# Editing a minibinder against an Azospirillum response regulator

Target, a response regulator from Azospirillum: MLDDTSDDGLRDGQARVLLVDDDPDYLHMLALAFERAGYAVHRAPNGLEAQEVLRCMTVDLVVTDILMPESDGYELIMRLRRMSDPPPVIALSGGSDRLRMPLPQLAVLLGAAAAFEKASGLTDLLAEAARLTATRNAPGGTRP

Starting binder, 84 residues: SPLSEEQKEGLEEYFDELFKKNPATGFKLLAVLYNQASKREGEMMKSLPKQFAYLIKKFIKEYDVDKYWKEFDPEQRRVLELLR

Modelled complex:
Amino acid sequence: MLDDTSDDGLRDGQARVLLVDDDPDYLHMLALAFERAGYAVHRAPNGLEAQEVLRCMTVDLVVTDILMPESDGYELIMRLRRMSDPPPVIALSGGSDRLRMPLPQLAVLLGAAAAFEKASGLTDLLAEAARLTATRNAPGGTRP
Amino acid sequence: SPLSEEQKEGLEEYFDELFKKNPATGFKLLAVLYNQASKREGEMMKSLPKQFAYLIKKFIKEYDVDKYWKEFDPEQRRVLELLR
């Protein structure tokens, strides 16, 4: 009767990821990729809804478009910095912004663990996500 | 490597728009970025504190930072006092 998935479909030890992007087609593609990689996926279309998800549950990783219009991505990261045990953040950006802003350096300064351009595909993103969440099965493991 | 002129212009353009919408958030973000960039090493990281300091000084002249003073935490206030 009771099993590993009874609470909300989450397997024991399954990493939770929060994906934040205002492009619904990109967000859907990202969610499918993370689901195939074994994550429990939660979605938000902006920083405000992302914060509502974070109020209701703990996640192991946040992947967000950091340069969303109206600075929602920056505000999300700054608010995450105030948490006692914040999840790691991977920042995503559109390709044209890199020529006008030092996006990777800004993301790191704001506390992101890594930054990727959306146009680069998902391989490096998923590899970094796996690295950041890898402690869930280690002996005496701790969250990052 | 140092910030390119295009990157400096992009940063200023972004903050111009942010300050029009919310000066308090603009000052908070710049203070955080300045403090974090000052703690880092590397060629790009060396040029970032200078650019953030320039932007802080620019926007203090354009907006009344004292109007928003209650919204800043102590670390943000320290940076803004240093550069005003």
């Amino acid at each position: 009767m009771l099993d590993d998935t009874s609470d909300d479909g989450l397997r024991d030890g399954q990493a939770r990821v929060l994906l934040v992007d205002d492009d619904p087609d990109y967000l859907h593609m990202l969610a499918l990729a993370f689901e195939r990689a074994g994550y429990a996926v939660h979605r938000a279309p902006n920083g405000l809804e992302a914060q509502e998800v974070l109020r209701c549950m703990t996640v192991d990783l946040v992947v967000t478009d950091i340069l969303m219009p109206e600075s929602d991505g920056y505000e999300l990261i700054m608010r995450l910095r105030r948490m006692s045990d914040p999840p790691p953040v991977i920042a995503l950006s559109g390709g044209s912004d890199r020529l006008r802003m030092p996006l990777p350096q800004l993301a790191v300064l704001l506390g992101a663990a890594a930054a990727f351009e959306k146009a680069s595909g998902l391989t490096d993103l998923l590899a970094e996500a796996a690295r950041l969440t890898a402690t869930r099965n280690a002996p005496g493991g701790t969250r990052p | 490597s140092p910030l390119s002129e295009e990157q400096k212009e992009g940063l200023e353009e972004y903050f111009d728009e942010l300050f029009k919408k919310n000066p308090a958030t603009g000052f908070k973000l710049l203070a955080v970025l300045y403090n974090q960039a000052s703690k880092r090493e590397g060629e790009m990281m060396k040029s970032l504190p200078k650019q953030f300091a320039y932007l802080i000084k620019k926007f203090i002249k354009e907006y009344d930072v004292d109007k928003y003073w209650k919204e800043f935490d102590p670390e943000q206030r320290r940076v803004l006092e240093l550069l005003r």

The binder's first three helices face a site that includes the target's helical residues Y74, L106, L109 and L110 and its loop residues R100, M101 and P102. Edited residues always belong to the binder, and the residues they touch to the target. All structures and outcomes here are a model's predictions, plausible but unverified by experiment.

## 1. L11V and F52Y

L11 in helix 1 touches P102 and L106, while F52 in helix 3 touches L106 and L109. With both edits, the binder is predicted to hold the target less firmly. Each new residue loses L106, probably leaving that leucine less well covered, though neither edit can be singled out.

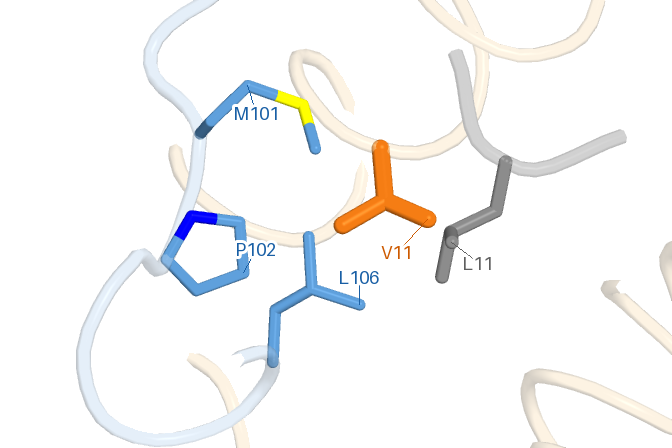
L11V beside target M101, P102 and L106, with the old side chain gray, the new one orange and target residues blue. In every panel, a dashed line is a polar contact in that particular model; the text counts only contacts that most of the models share.

## 2. L33M

L33 in helix 2 rests against L106, L109 and L110. The model places L33M level with the best design so far, still the starting binder. Methionine gives up L109 but keeps the other leucines, so a long, flexible nonpolar side chain seems an adequate substitute.

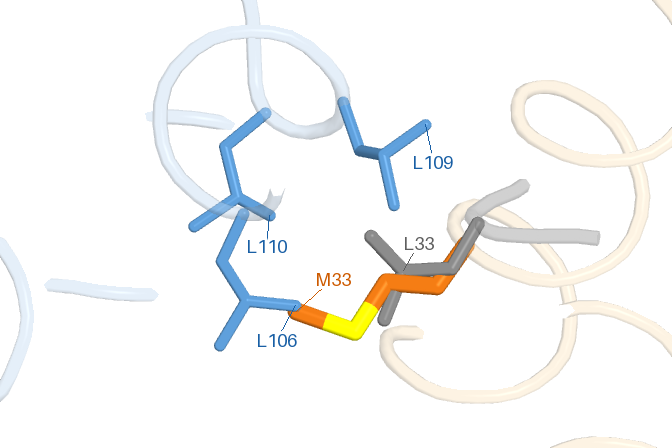
L33M with target L106, L109 and L110.

## 3. R40Y

R40, in the loop after helix 2, lies against L109. R40Y is not expected to change binding. Tyrosine makes no lasting contact, suggesting that the arginine contributes little at this stage.

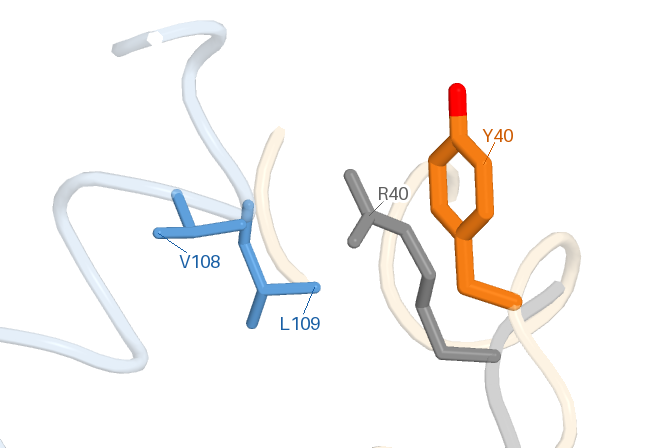
R40Y near target V108 and L109.

## 4. E6M

E6 in helix 1 leans on R100. Here E6M keeps predicted binding steady. Methionine also leans on R100, so the negative charge appears dispensable.

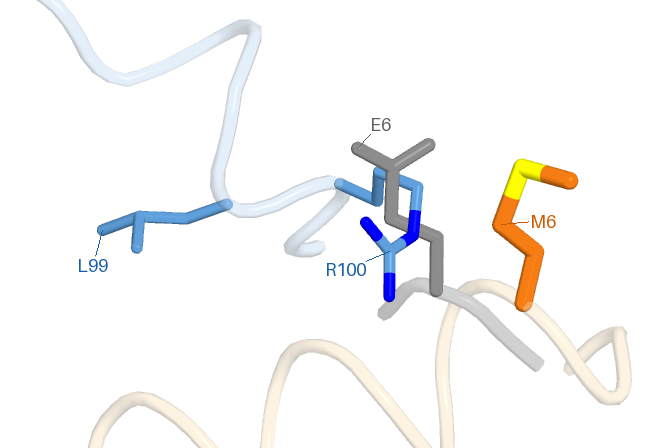
E6M beside target L99 and R100.

## 5. E6A

The same glutamate next to R100 now becomes alanine. The prediction for E6A is that binding stays flat. Even alanine reaches R100, so side-chain length seems to matter as little as charge.

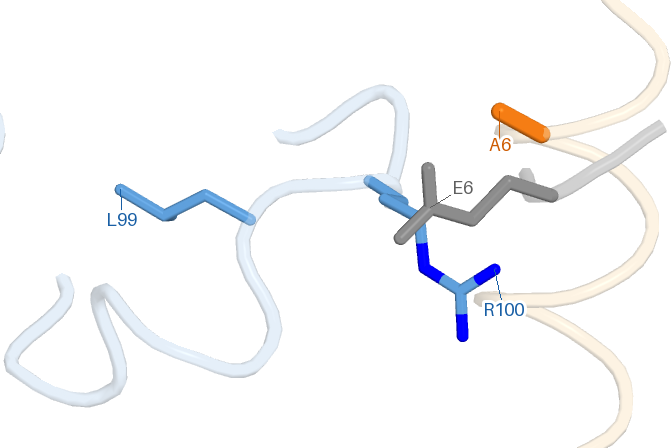
E6A beside target L99 and R100.

## 6. Y14V and L48T

Y14 in helix 1 sits against Y74 and M101, and L48 in helix 3 grazes Q105 and L109. Predicted binding after these edits is far worse than that of the best design so far. The model cannot place the binder reliably. Losing the broad aromatic ring is a plausible cause, but L48T may contribute.

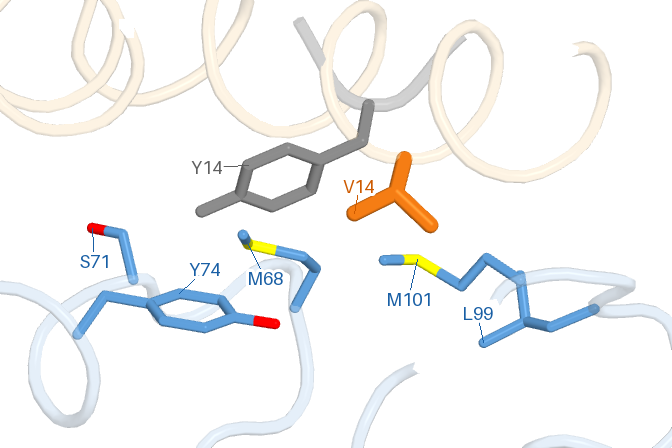
Y14V among target M68, S71, Y74, L99 and M101.

## 7. L33V and Q36F

In helix 2, L33 meets L106, L109 and L110, and Q36 meets L109. With these edits, the modelled binder holds the target less firmly. Its position is uncertain. Valine may be too short to span the leucines, or phenylalanine too bulky beside them.

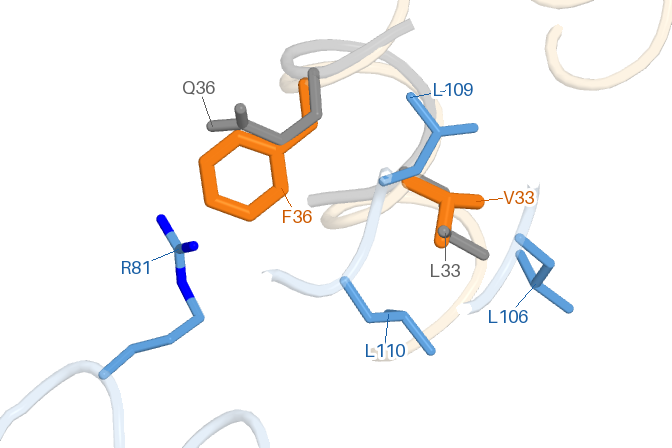
L33V and Q36F with target R81, L106, L109 and L110.

## 8. Q36L and M45I

Q36 touches L109, and M45 in helix 3 touches Q105. The pair is computed to be level with the best design so far. The binder shifts, with L36 adding M78 and I45 adding V108 and L109, while binder F52 loses L106. The gains and the loss may cancel.

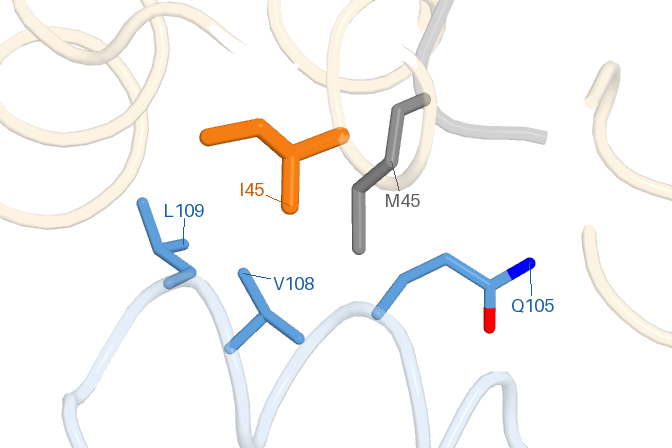
M45I with target Q105, V108 and L109.

## 9. L29S

L29 in helix 2 nestles against Y74 and L110. L29S is predicted to hurt binding badly. No dependable binding arrangement emerges. Small, polar serine probably leaves a gap where leucine shielded these hydrophobic side chains from water.

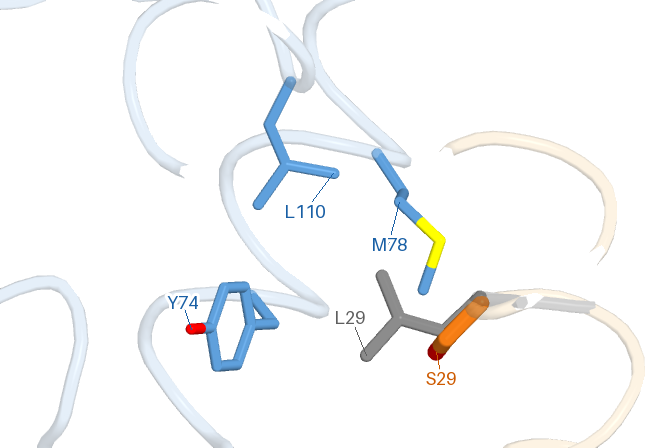
L29S overlaid on the earlier design's pose, with target Y74, M78 and L110.

## 10. E13Q

E13 in helix 1 forms a salt bridge with R100. Here E13Q leaves expected binding steady. Neutral glutamine has no persistent partner, so the bridge seems to be worth little, as is common for ion pairs exposed to water.

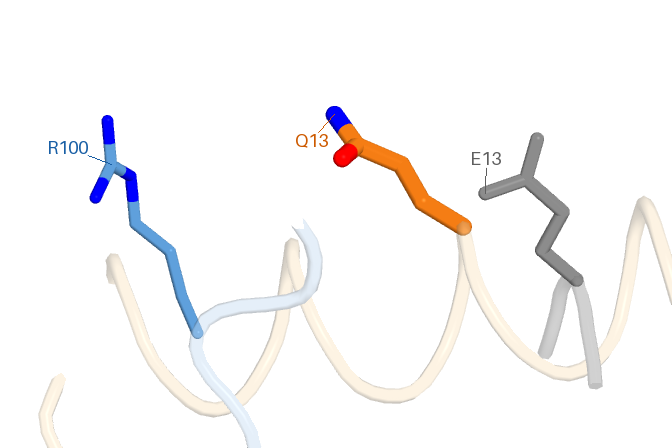
E13Q near target R100.

## 11. A37Y

A37 in helix 2 sits against L109. The model's call for A37Y is that binding is sharply down. It finds no convincing fit for the complex. Alanine probably allows a close approach that a tyrosine ring obstructs.

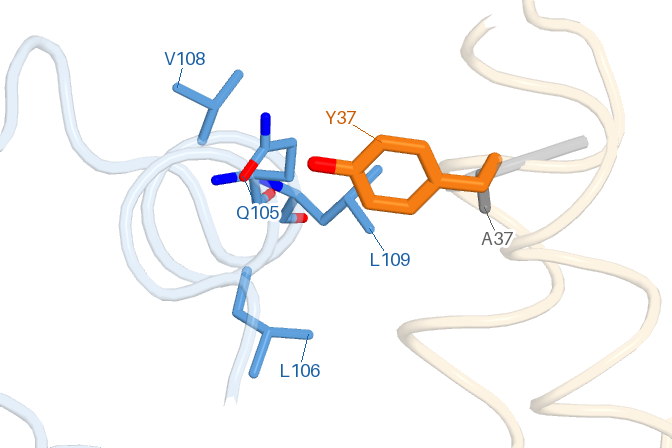
A37Y overlaid on the earlier design's pose, with target Q105, L106, V108 and L109.

## 12. T25L and Q36G

In helix 2, T25 brushes E75 and Q36 rests on L109. Predicted binding after the pair is better, and this variant becomes the best design so far. L25 settles against E75, while G36 only skims L109. Leucine may cover the glutamate's hydrocarbon stem, and glycine may relieve crowding, but their contributions cannot be separated.

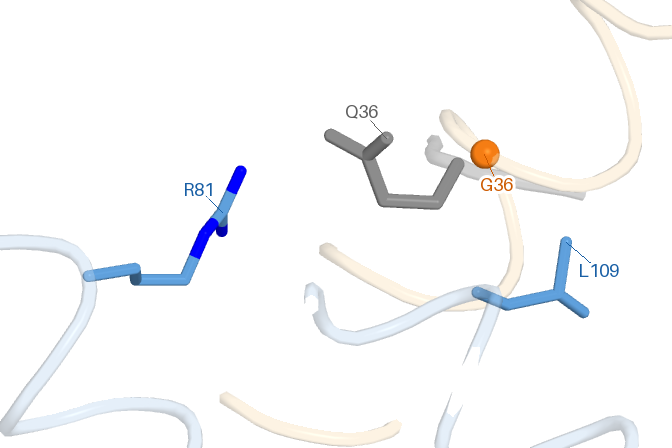
Q36G near target R81 and L109.

## 13. Q7D

Q7 in helix 1 now only grazes R100 and P102. With Q7D, the binder is expected to hold the target far less firmly. D7 contacts P102 and binder Y14 gains L67, but binder E9 and E13 lose their salt bridges to R100. Aspartate, a poor helix former, may unsettle this stretch. The contacts explain the drop only partly, since losing E13's bridge was tolerated earlier.

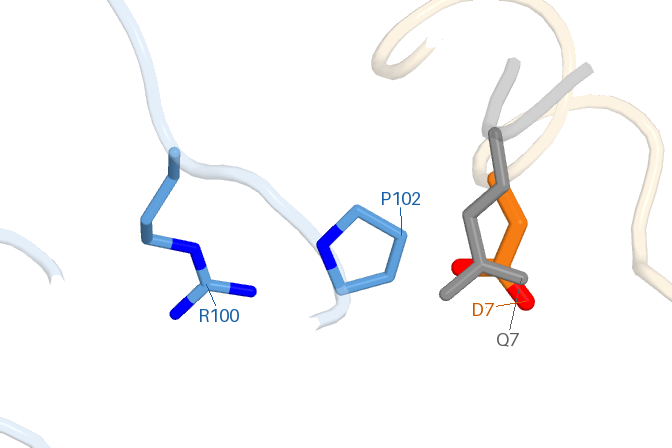
Q7D beside target R100 and P102.

## 14. V32N

V32 in helix 2 touches M78 and L110. The model places V32N above the best design so far, and the edit is carried forward. N32 keeps M78 but loses L110. Elsewhere on the binder, R40 gains a hydrogen bond to V108's backbone, F52 gains L109 and L11 loses P102. The binder may seat a little differently, though the contacts do not show why asparagine is favored.

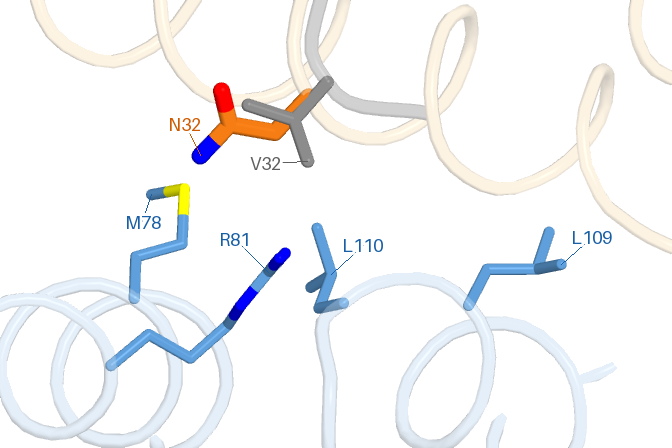
V32N among target M78, R81, L109 and L110.

## 15. Q7E and R84Q

Q7 lightly touches R100 and P102, while R84, at the binder's C-terminus, has no regular partner. Together the edits make no predicted difference to binding. E7 meets P102 and forms a backbone-to-backbone hydrogen bond with R100, and Q84 stays free. Binder R40 loses its bond to V108, which may offset the gain.

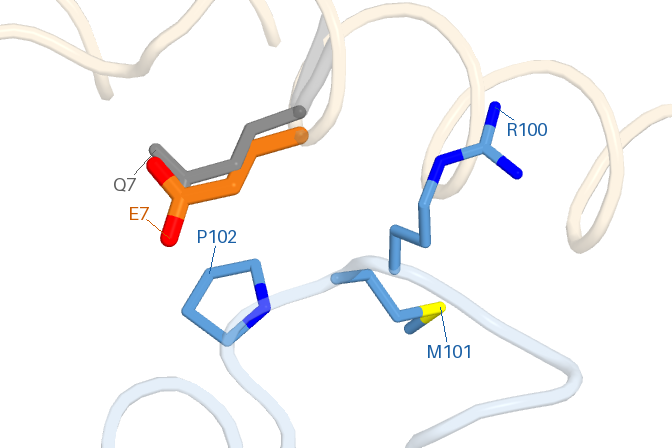
Q7E with target R100, M101 and P102.

## 16. L18Y

L18 in helix 1 has no consistent contact with the target. Here L18Y keeps modelled binding steady. Tyrosine forms a hydrogen bond with D72, which may merely replace bonds to water.

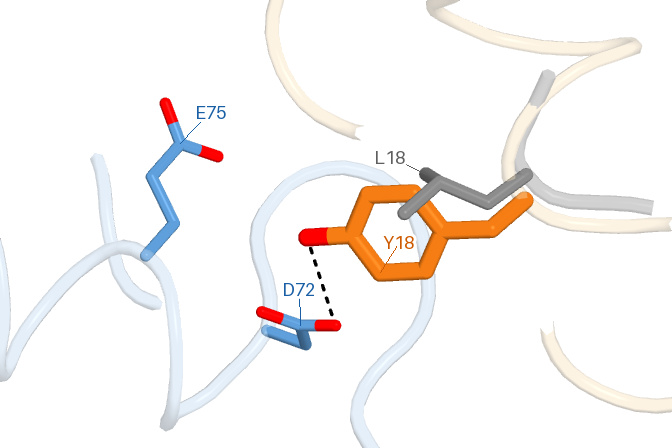
L18Y near target D72 and E75.

## 17. K21R

K21 in helix 1 no longer holds the target's E70 as it did at the start. The computed call for K21R is that binding is flat. Arginine only brushes E70, probably too loosely to matter.

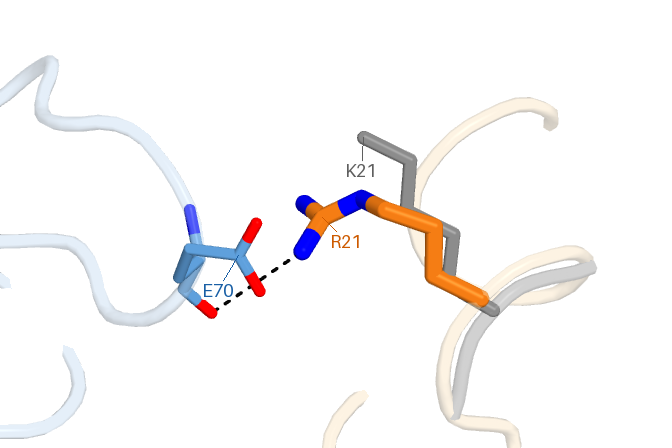
K21R near target E70.

## 18. L29E and L33A

L29 contacts Y74, M78 and L110, and L33 contacts L106, L109 and L110. Expected binding after these edits is far worse than that of the best design so far. The model settles on no trustworthy placement. Glutamate would bring charge into a hydrophobic patch and alanine would leave a cavity, so either could be responsible.

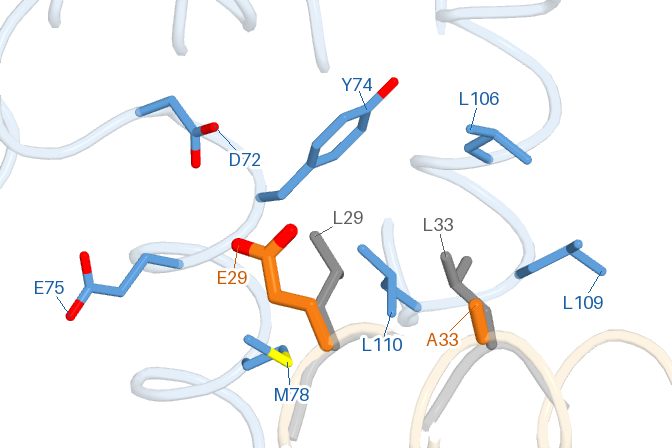
L29E and L33A overlaid on the earlier design's pose, with target Y74, M78, L106, L109 and L110.

## 19. Q7E and K70D

Q7 skims R100 and P102, and the binder's K70 in helix 4 makes no stable contact. With both edits, the binder is predicted to hold the target just as firmly. E7 and binder L3 rest on P102, while D70 stays unengaged. Glutamate again appears tolerated at position 7, suggesting that aspartate's problem is shape rather than charge alone.

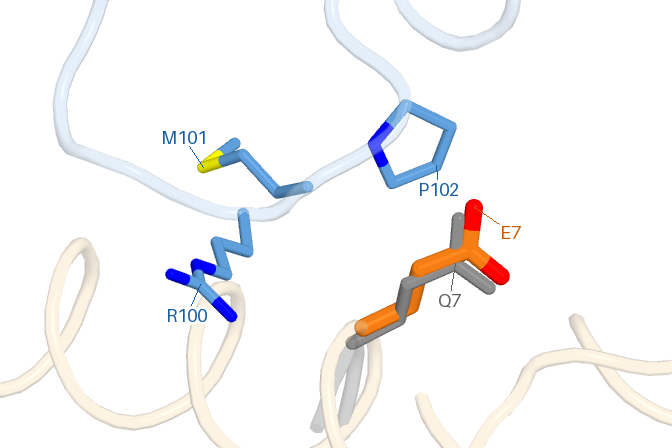
Q7E beside target R100, M101 and P102.

## What the target wants

The best design overall is variant 14, carrying T25L, V32N and Q36G: SPLSEEQKEGLEEYFDELFKKNPALGFKLLANLYNGASKREGEMMKSLPKQFAYLIKKFIKEYDVDKYWKEFDPEQRRVLELLR

Its predicted binding is far better than the starting binder's, and its interface is modelled with confidence.

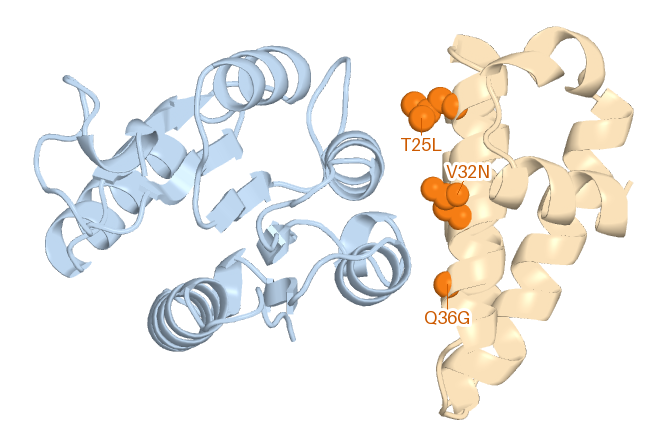
The final complex, with the target pale blue, the binder pale orange and side chains that differ from the start as orange spheres.

The predictions favor a binder whose helix 2 covers the target's hydrophobic patch of Y74, M78, L106, L109 and L110. That means leucine at binder position 29, leucine or methionine at 33, and a small residue such as alanine at 37. They also favor asparagine at 32, beside M78, and leucine at 25 combined with glycine at 36. Binder Y14, L11 and F52 seem worth keeping as large aromatic or nonpolar contacts, though each was only edited in a pair.

Edits at binder positions 6, 13, 18, 21 and 40 make little predicted difference. The substitutions to avoid, according to the model, are small or polar residues at 29, a bulky ring at 37, aspartate at 7 and probably short side chains at 33.